The target is a nucleotidyltransferase from Bacillota, possibly a single domain of it: MDNREISERINRFVESVIPEYNPEKIVLYGSYAKGTNNENSDIDIAIIVDEVKGSFLEKEARLYKIRRNIDSNIEPILIEKNSDRSGFLNHILSYGQILFSR

The starting binder is a nanobody: QVQLVESGGGLVQAGGSLRLSCAASGFTSLKKTRYWYRQAPGKEREWVAAINRRGSWSEYADSVKGRFTISRDNAKNTVYLQMNSLKPEDTAVYYCYVRFDGKYWGQGTQVTVSA

Structure prediction before any mutation:
Amino acid sequence: MDNREISERINRFVESVIPEYNPEKIVLYGSYAKGTNNENSDIDIAIIVDEVKGSFLEKEARLYKIRRNIDSNIEPILIEKNSDRSGFLNHILSYGQILFSR
Amino acid sequence: QVQLVESGGGLVQAGGSLRLSCAASGFTSLKKTRYWYRQAPGKEREWVAAINRRGSWSEYADSVKGRFTISRDNAKNTVYLQMNSLKPEDTAVYYCYVRFDGKYWGQGTQVTVSA
């Protein structure tokens, strides 16, 4: 699968997530963002929202259902923007590729 | 209800090593990203390391990269932080964290690195 095909699948995932989650940002991070990926690498995508209302577990599980028809290598994580002591979020933002920003 | 318990802290000389553990109870079979944070006296709590649910990916703060290794044993619901080449600047209370149905922090374990 070439870079155009991977980018297209990432874009399809992003477009499917936006209306359901109203995210502030969607960020590609990990090996794909660093350019160190191989054929076995996860496509690490962070979905950054203001706050999750209702069940966090169900909301995160839904992301896996969305990716199922797109690319099973997509590894989504749901992050609440206002997490206190958010060194991890700042870390991935420092090098990650912004896929969507509201 | 999820409970996290850290252990393995202590006093060590600079250049030494410690291995921290964080055991989780109250988990179902679902796996989540696990984190280590630390808080030095008079400072804000800062992120140290993270490992994804399968253990296939880990990330580190720049200040510890190359010296610390996060790992997990999902059969034991436990994450580890192997800390090598310790420096006095690593002195802090170390906390594990998980976002599950809520935000869960352990009680913390003290690490003190003497010059």

Residues are numbered sequentially along each chain, not by an antibody scheme. The target site combines an acidic patch (Asp42, Asp44, Glu75), an aromatic cluster (Tyr29, Phe88, His91, Tyr95) and a helix bearing Phe56, Leu57, Glu60 and Tyr64. Nothing here is measured in a lab: structures and outcomes alike are computed. Each design is compared with the current lead, initially the starting nanobody.

The binder with E59W should bind the target less avidly than the current lead. In CDR2, Glu59 forms a salt bridge with the target's Lys34 and hydrogen bonds with His91 and Tyr95. Tryptophan cannot reproduce this network, which may explain the loss, although the variant has no reliably modelled binding mode.

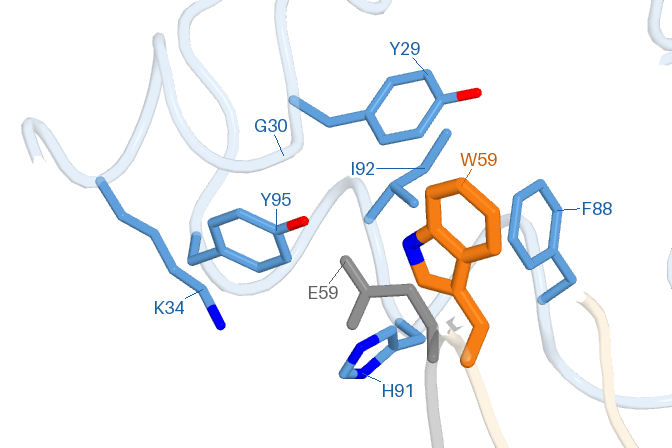
E59W near the target's Lys34, His91 and Tyr95, with the old side chain gray, the new one orange and target residues blue. Dashes in these pictures mark polar contacts in a single prediction; some don't hold up in repeat predictions, and the text doesn't count them.

The R53L variant's predicted affinity is lower than the current lead's. Arg53, also in CDR2, pairs with the target's Glu75 and hydrogen bonds to Tyr64. Leucine's placement is uncertain, but losing those bonds probably outweighs any relief of repulsion from the target's nearby Arg67.

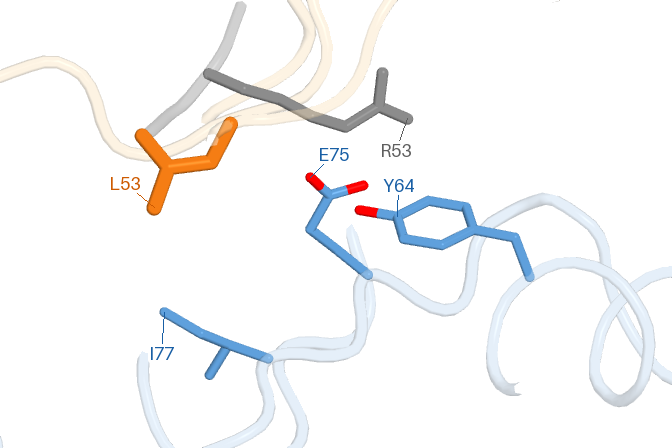
R53L beside the target's Tyr64, Glu75 and Ile77.

As a result of R99Q, predicted affinity is gained. Arg99 in CDR3 lies against the target's Phe56 and forms a salt bridge with Glu80. Glutamine keeps both partners, now holding Glu80 by a hydrogen bond, while the binder's Trp57 gains a hydrogen bond to the target's Asp44. A smaller polar side chain may let the binder settle better. This design becomes the lead.

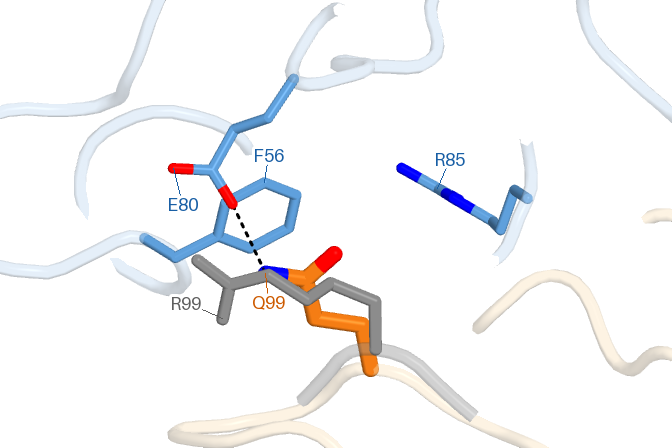
R99Q with the target's Phe56, Glu80 and Arg85.

The computed outcome of Q99W is a large loss of binding. Tryptophan might seem a natural partner for the target's Phe56, but the complex can no longer be modelled with confidence. The rigid ring may fit poorly where flexible arginine and glutamine both reach Glu80.

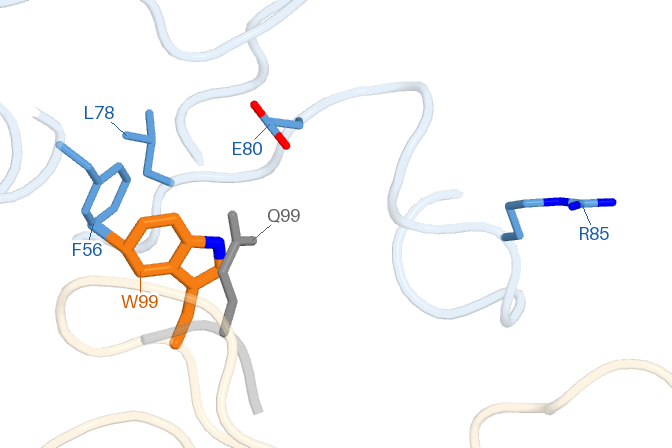
Q99W among the target's Phe56, Leu78 and Glu80.

For R53L, now on the lead carrying Gln99, the computation gives much weaker binding. The binder again gives up its bonds to the target's Glu75 and Tyr64, and no dependable arrangement emerges. Two backgrounds thus suggest that a short hydrocarbon cannot replace this arginine.

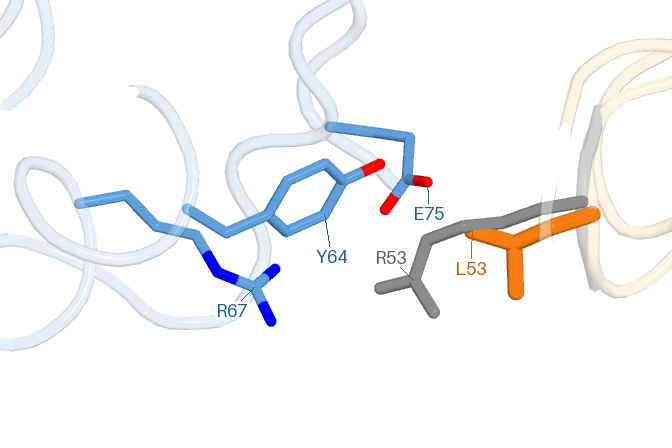
R53L laid onto the earlier design's pose, near the target's Tyr64, Arg67 and Glu75.

The binder with Y35E should bind far less avidly than the current lead. Tyr35 of CDR1 rests against the target's Phe88. Glutamate's position is unresolved, but it would put a charge, costly to bury, where two aromatic rings met.

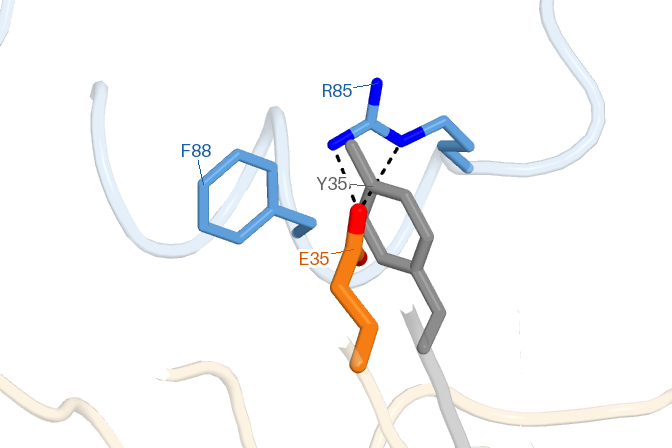
Y35E near the target's Arg85 and Phe88.

The Y35Q variant's affinity also appears much lower in the prediction, with no trustworthy pose. Glutamine is neutral, so charge alone cannot account for the glutamate result. The likelier cause is the missing ring against the target's Phe88.

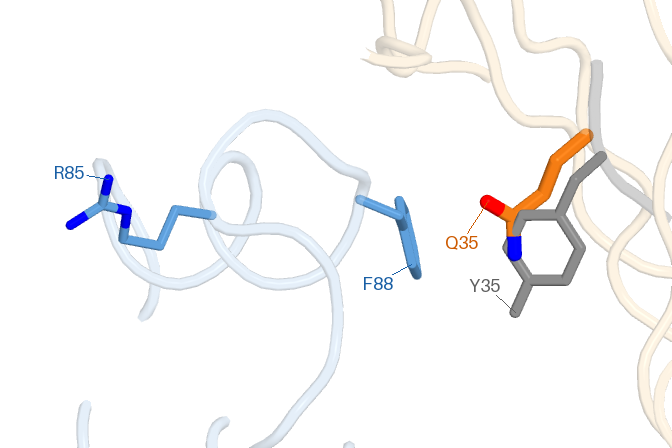
Y35Q near the target's Arg85 and Phe88.

With W57I, much of the predicted affinity is lost. Trp57 in CDR2 contacts the target's Tyr29, Phe88 and Asp44, and hydrogen bonds to the last. The variant's geometry is uncertain, but isoleucine offers neither a broad flat face nor a hydrogen bond donor, so being hydrophobic seems insufficient here.

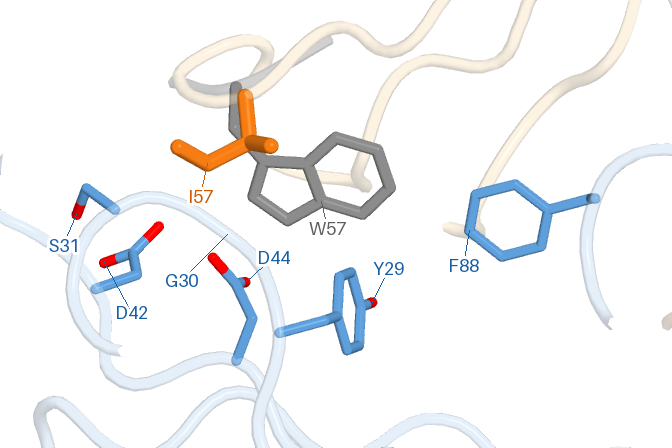
W57I with the target's Tyr29, Asp44 and Phe88.

The expected outcome of Y35K is a loss of binding, again without a reliable model of the complex. Acidic, neutral polar and basic replacements have now all fallen short of the binder's Tyr35, which supports a need for aromatic contact with the target's Phe88.

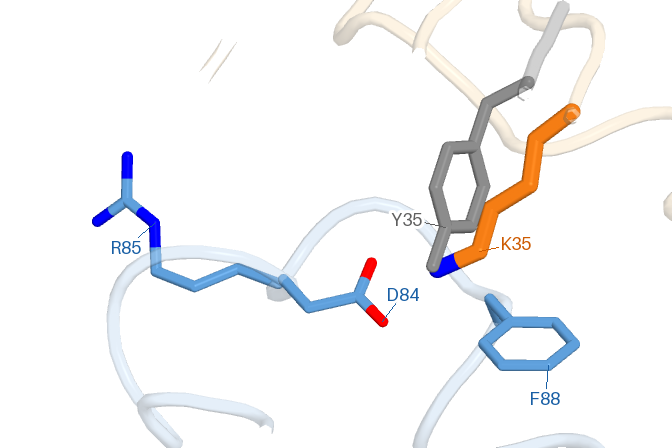
Y35K near the target's Asp84, Arg85 and Phe88.

For T33R+W57F, the computation gives tighter binding. In CDR1, Thr33 only grazes the target's Ile77, whereas Arg33 forms a salt bridge with Asp44 and lies against Tyr29, hydrogen bonding to it. It thereby takes over two partners of Trp57, while Phe57 moves against the target's Gly30, Ser31 and Lys34.

The whole binder shifts. Its Arg53 exchanges the hydrogen bond to Tyr64 for a salt bridge with Asp42, its Asn52 loses a hydrogen bond to Asp42, and its Lys32 leaves Glu60 for Tyr64. Better charge matching with the acidic patch is a plausible explanation, but neither substitution is tested alone. Both pass into the new lead.

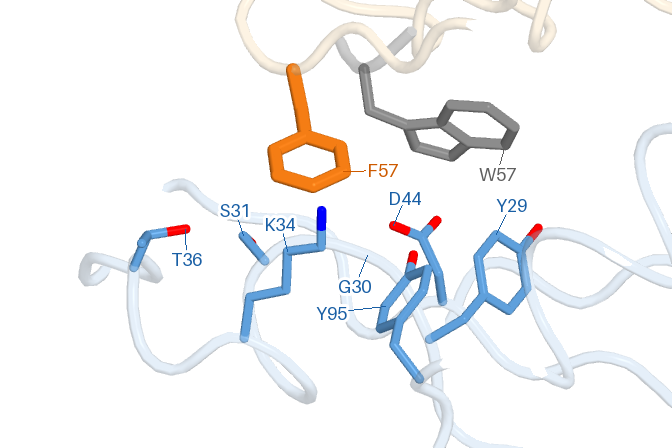
W57F with the target's Tyr29, Gly30, Ser31, Lys34 and Asp44.

The binder with R54I should bind less avidly than the current lead. Arg54 in CDR2 forms a salt bridge with the target's Asp42 and a hydrogen bond to the backbone of Asn40. Isoleucine makes neither bond and only brushes Asn40, so this polar loop seems to offer it little in return.

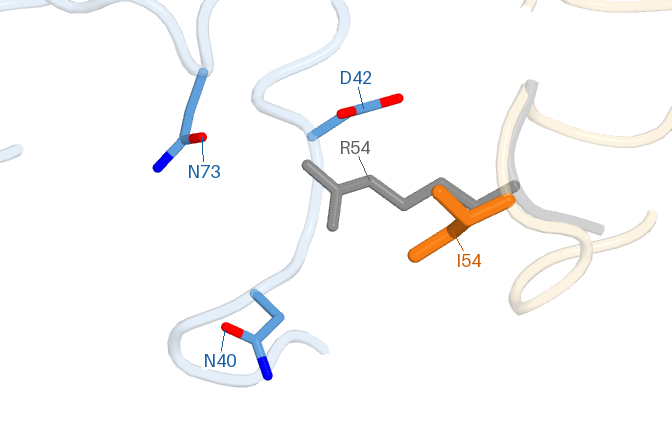
R54I beside the target's Asn40, Asp42 and Asn73.

The K32Y variant's modelled affinity is far lower than the current lead's. Lys32 in CDR1 hydrogen bonds to the target's Tyr64, while tyrosine makes only glancing contact with Leu57 and Glu60. Elsewhere, the binder's Arg53 loses Asp42 and its Phe57 loses Lys34. New contacts with the target's Ile77 and Phe88 apparently do not make up for this disturbance.

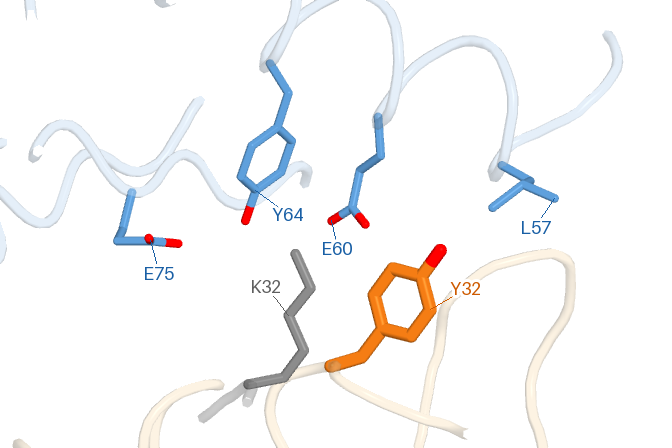
K32Y among the target's Leu57, Glu60, Tyr64 and Glu75.

As a result of R53Y, predicted affinity drops sharply. The binder's Arg53 now bridges two target carboxylates, Asp42 and Glu75. Tyrosine, which cannot be placed with confidence, can donate a hydrogen bond but shares leucine's lack of charge. Together these variants point to a need for positive charge.

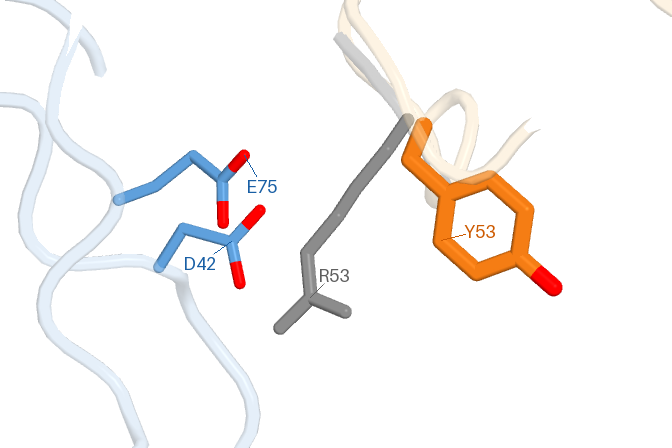
R53Y laid onto the earlier design's pose, beside the target's Asp42 and Glu75.

The computed outcome of E59M+K103Y is a large loss of binding. Met59 touches the target's Tyr29, Phe88 and His91 but lacks glutamate's hydrogen bonds to His91 and Tyr95. In CDR3, Tyr103 meets the target's Phe56 at the expense of lysine's salt bridge with Glu80. The binder's Gln99 also loses a hydrogen bond to the backbone of Leu78. Trading polar bonds for nonpolar contact seems costly here, though the two effects cannot be separated.

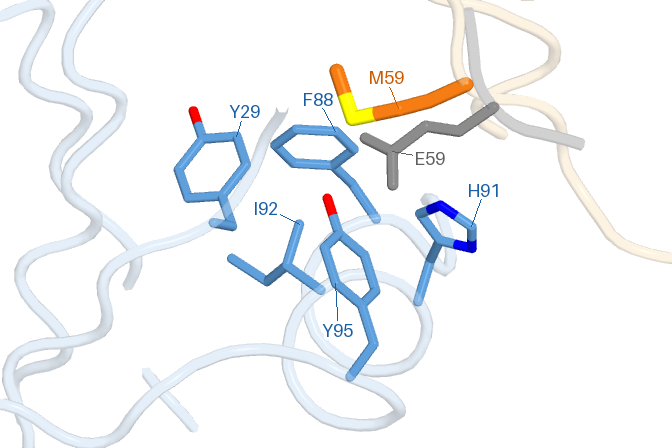
E59M with the target's Tyr29, Phe88, His91 and Tyr95.

For D101L, the computation gives much tighter binding. Asp101 in CDR3 holds a negative charge against the target's hydrophobic Leu57, close to Glu60. Leucine nestles against Leu57, Glu60 and Ala61, and its backbone hydrogen bonds to Glu60. Unlike the bonded polar residues above, this aspartate has no evident partner to lose, so replacing it probably removes a mismatch while adding hydrophobic contact. The gain comes even though the binder's Lys32 loses its bond to Tyr64 and approaches the target's Arg67. This design becomes the lead.

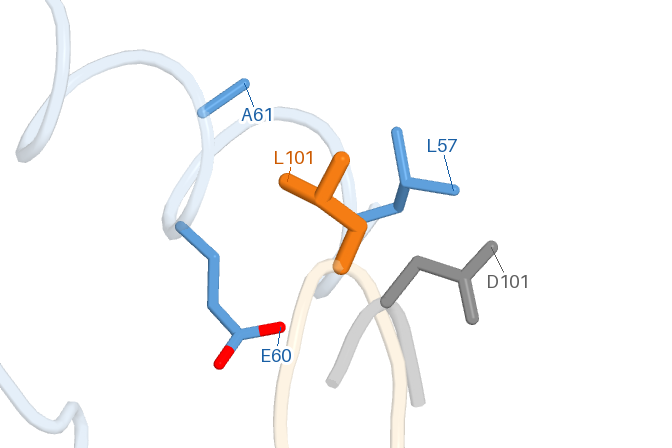
D101L against the target's Leu57, Glu60 and Ala61.

The binder with R33D+N52F should bind far less avidly than the current lead. Aspartate replaces the arginine that contacts the target's Tyr29 and pairs with Asp44, presumably turning attraction into repulsion. In CDR2, phenylalanine adds bulk where Asn52 only skims the target's Asp42. With no credible pose and two simultaneous changes, either or both could be responsible.

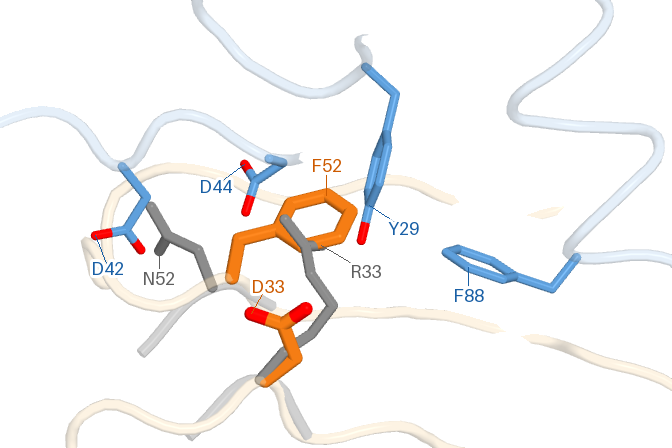
R33D+N52F laid onto the earlier design's pose, near the target's Tyr29, Asp42 and Asp44.

The best design overall is T33R+W57F+R99Q+D101L, which has a confidently modelled interface and is predicted to bind far more tightly than the starting nanobody.

Its sequence is: QVQLVESGGGLVQAGGSLRLSCAASGFTSLKKRRYWYRQAPGKEREWVAAINRRGSFSEYADSVKGRFTISRDNAKNTVYLQMNSLKPEDTAVYYCYVQFLGKYWGQGTQVTVSA

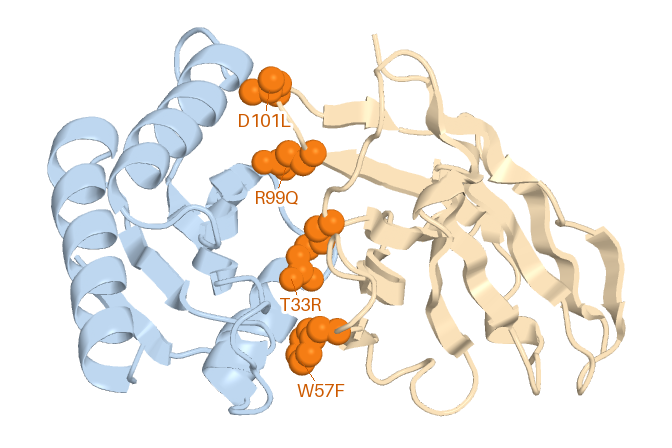
The final complex, with the target pale blue, the binder pale orange and side chains that differ from the start as orange spheres.

For this target, the predictions favor positive charge facing the acidic patch: the binder's Arg33 at Asp44, Arg53 between Asp42 and Glu75, and Arg54 at Asp42, with Lys32 also reaching Glu75. They favor aromatic rings on the binder at Tyr35 and framework Trp47 against the target's Phe88, and at position 57, where phenylalanine accompanies Arg33. The binder's Glu59 is best kept for hydrogen bonds to His91 and Tyr95.

In CDR3, the preferred set is a flexible, neutral Gln99 bonding to the target's Glu60 and the Leu78 backbone, a hydrophobic Leu101 against Leu57 and Ala61, and probably Lys103 paired with Glu80. The predictions disfavor polar replacements for the binder's Tyr35, an acid at 101 and probably at 33, and bulky rings at 32, 53, 59 or 99. Added hydrophobicity is favored where it replaces an unpaired charge against a nonpolar surface, and disfavored where it removes a working network of salt bridges and hydrogen bonds.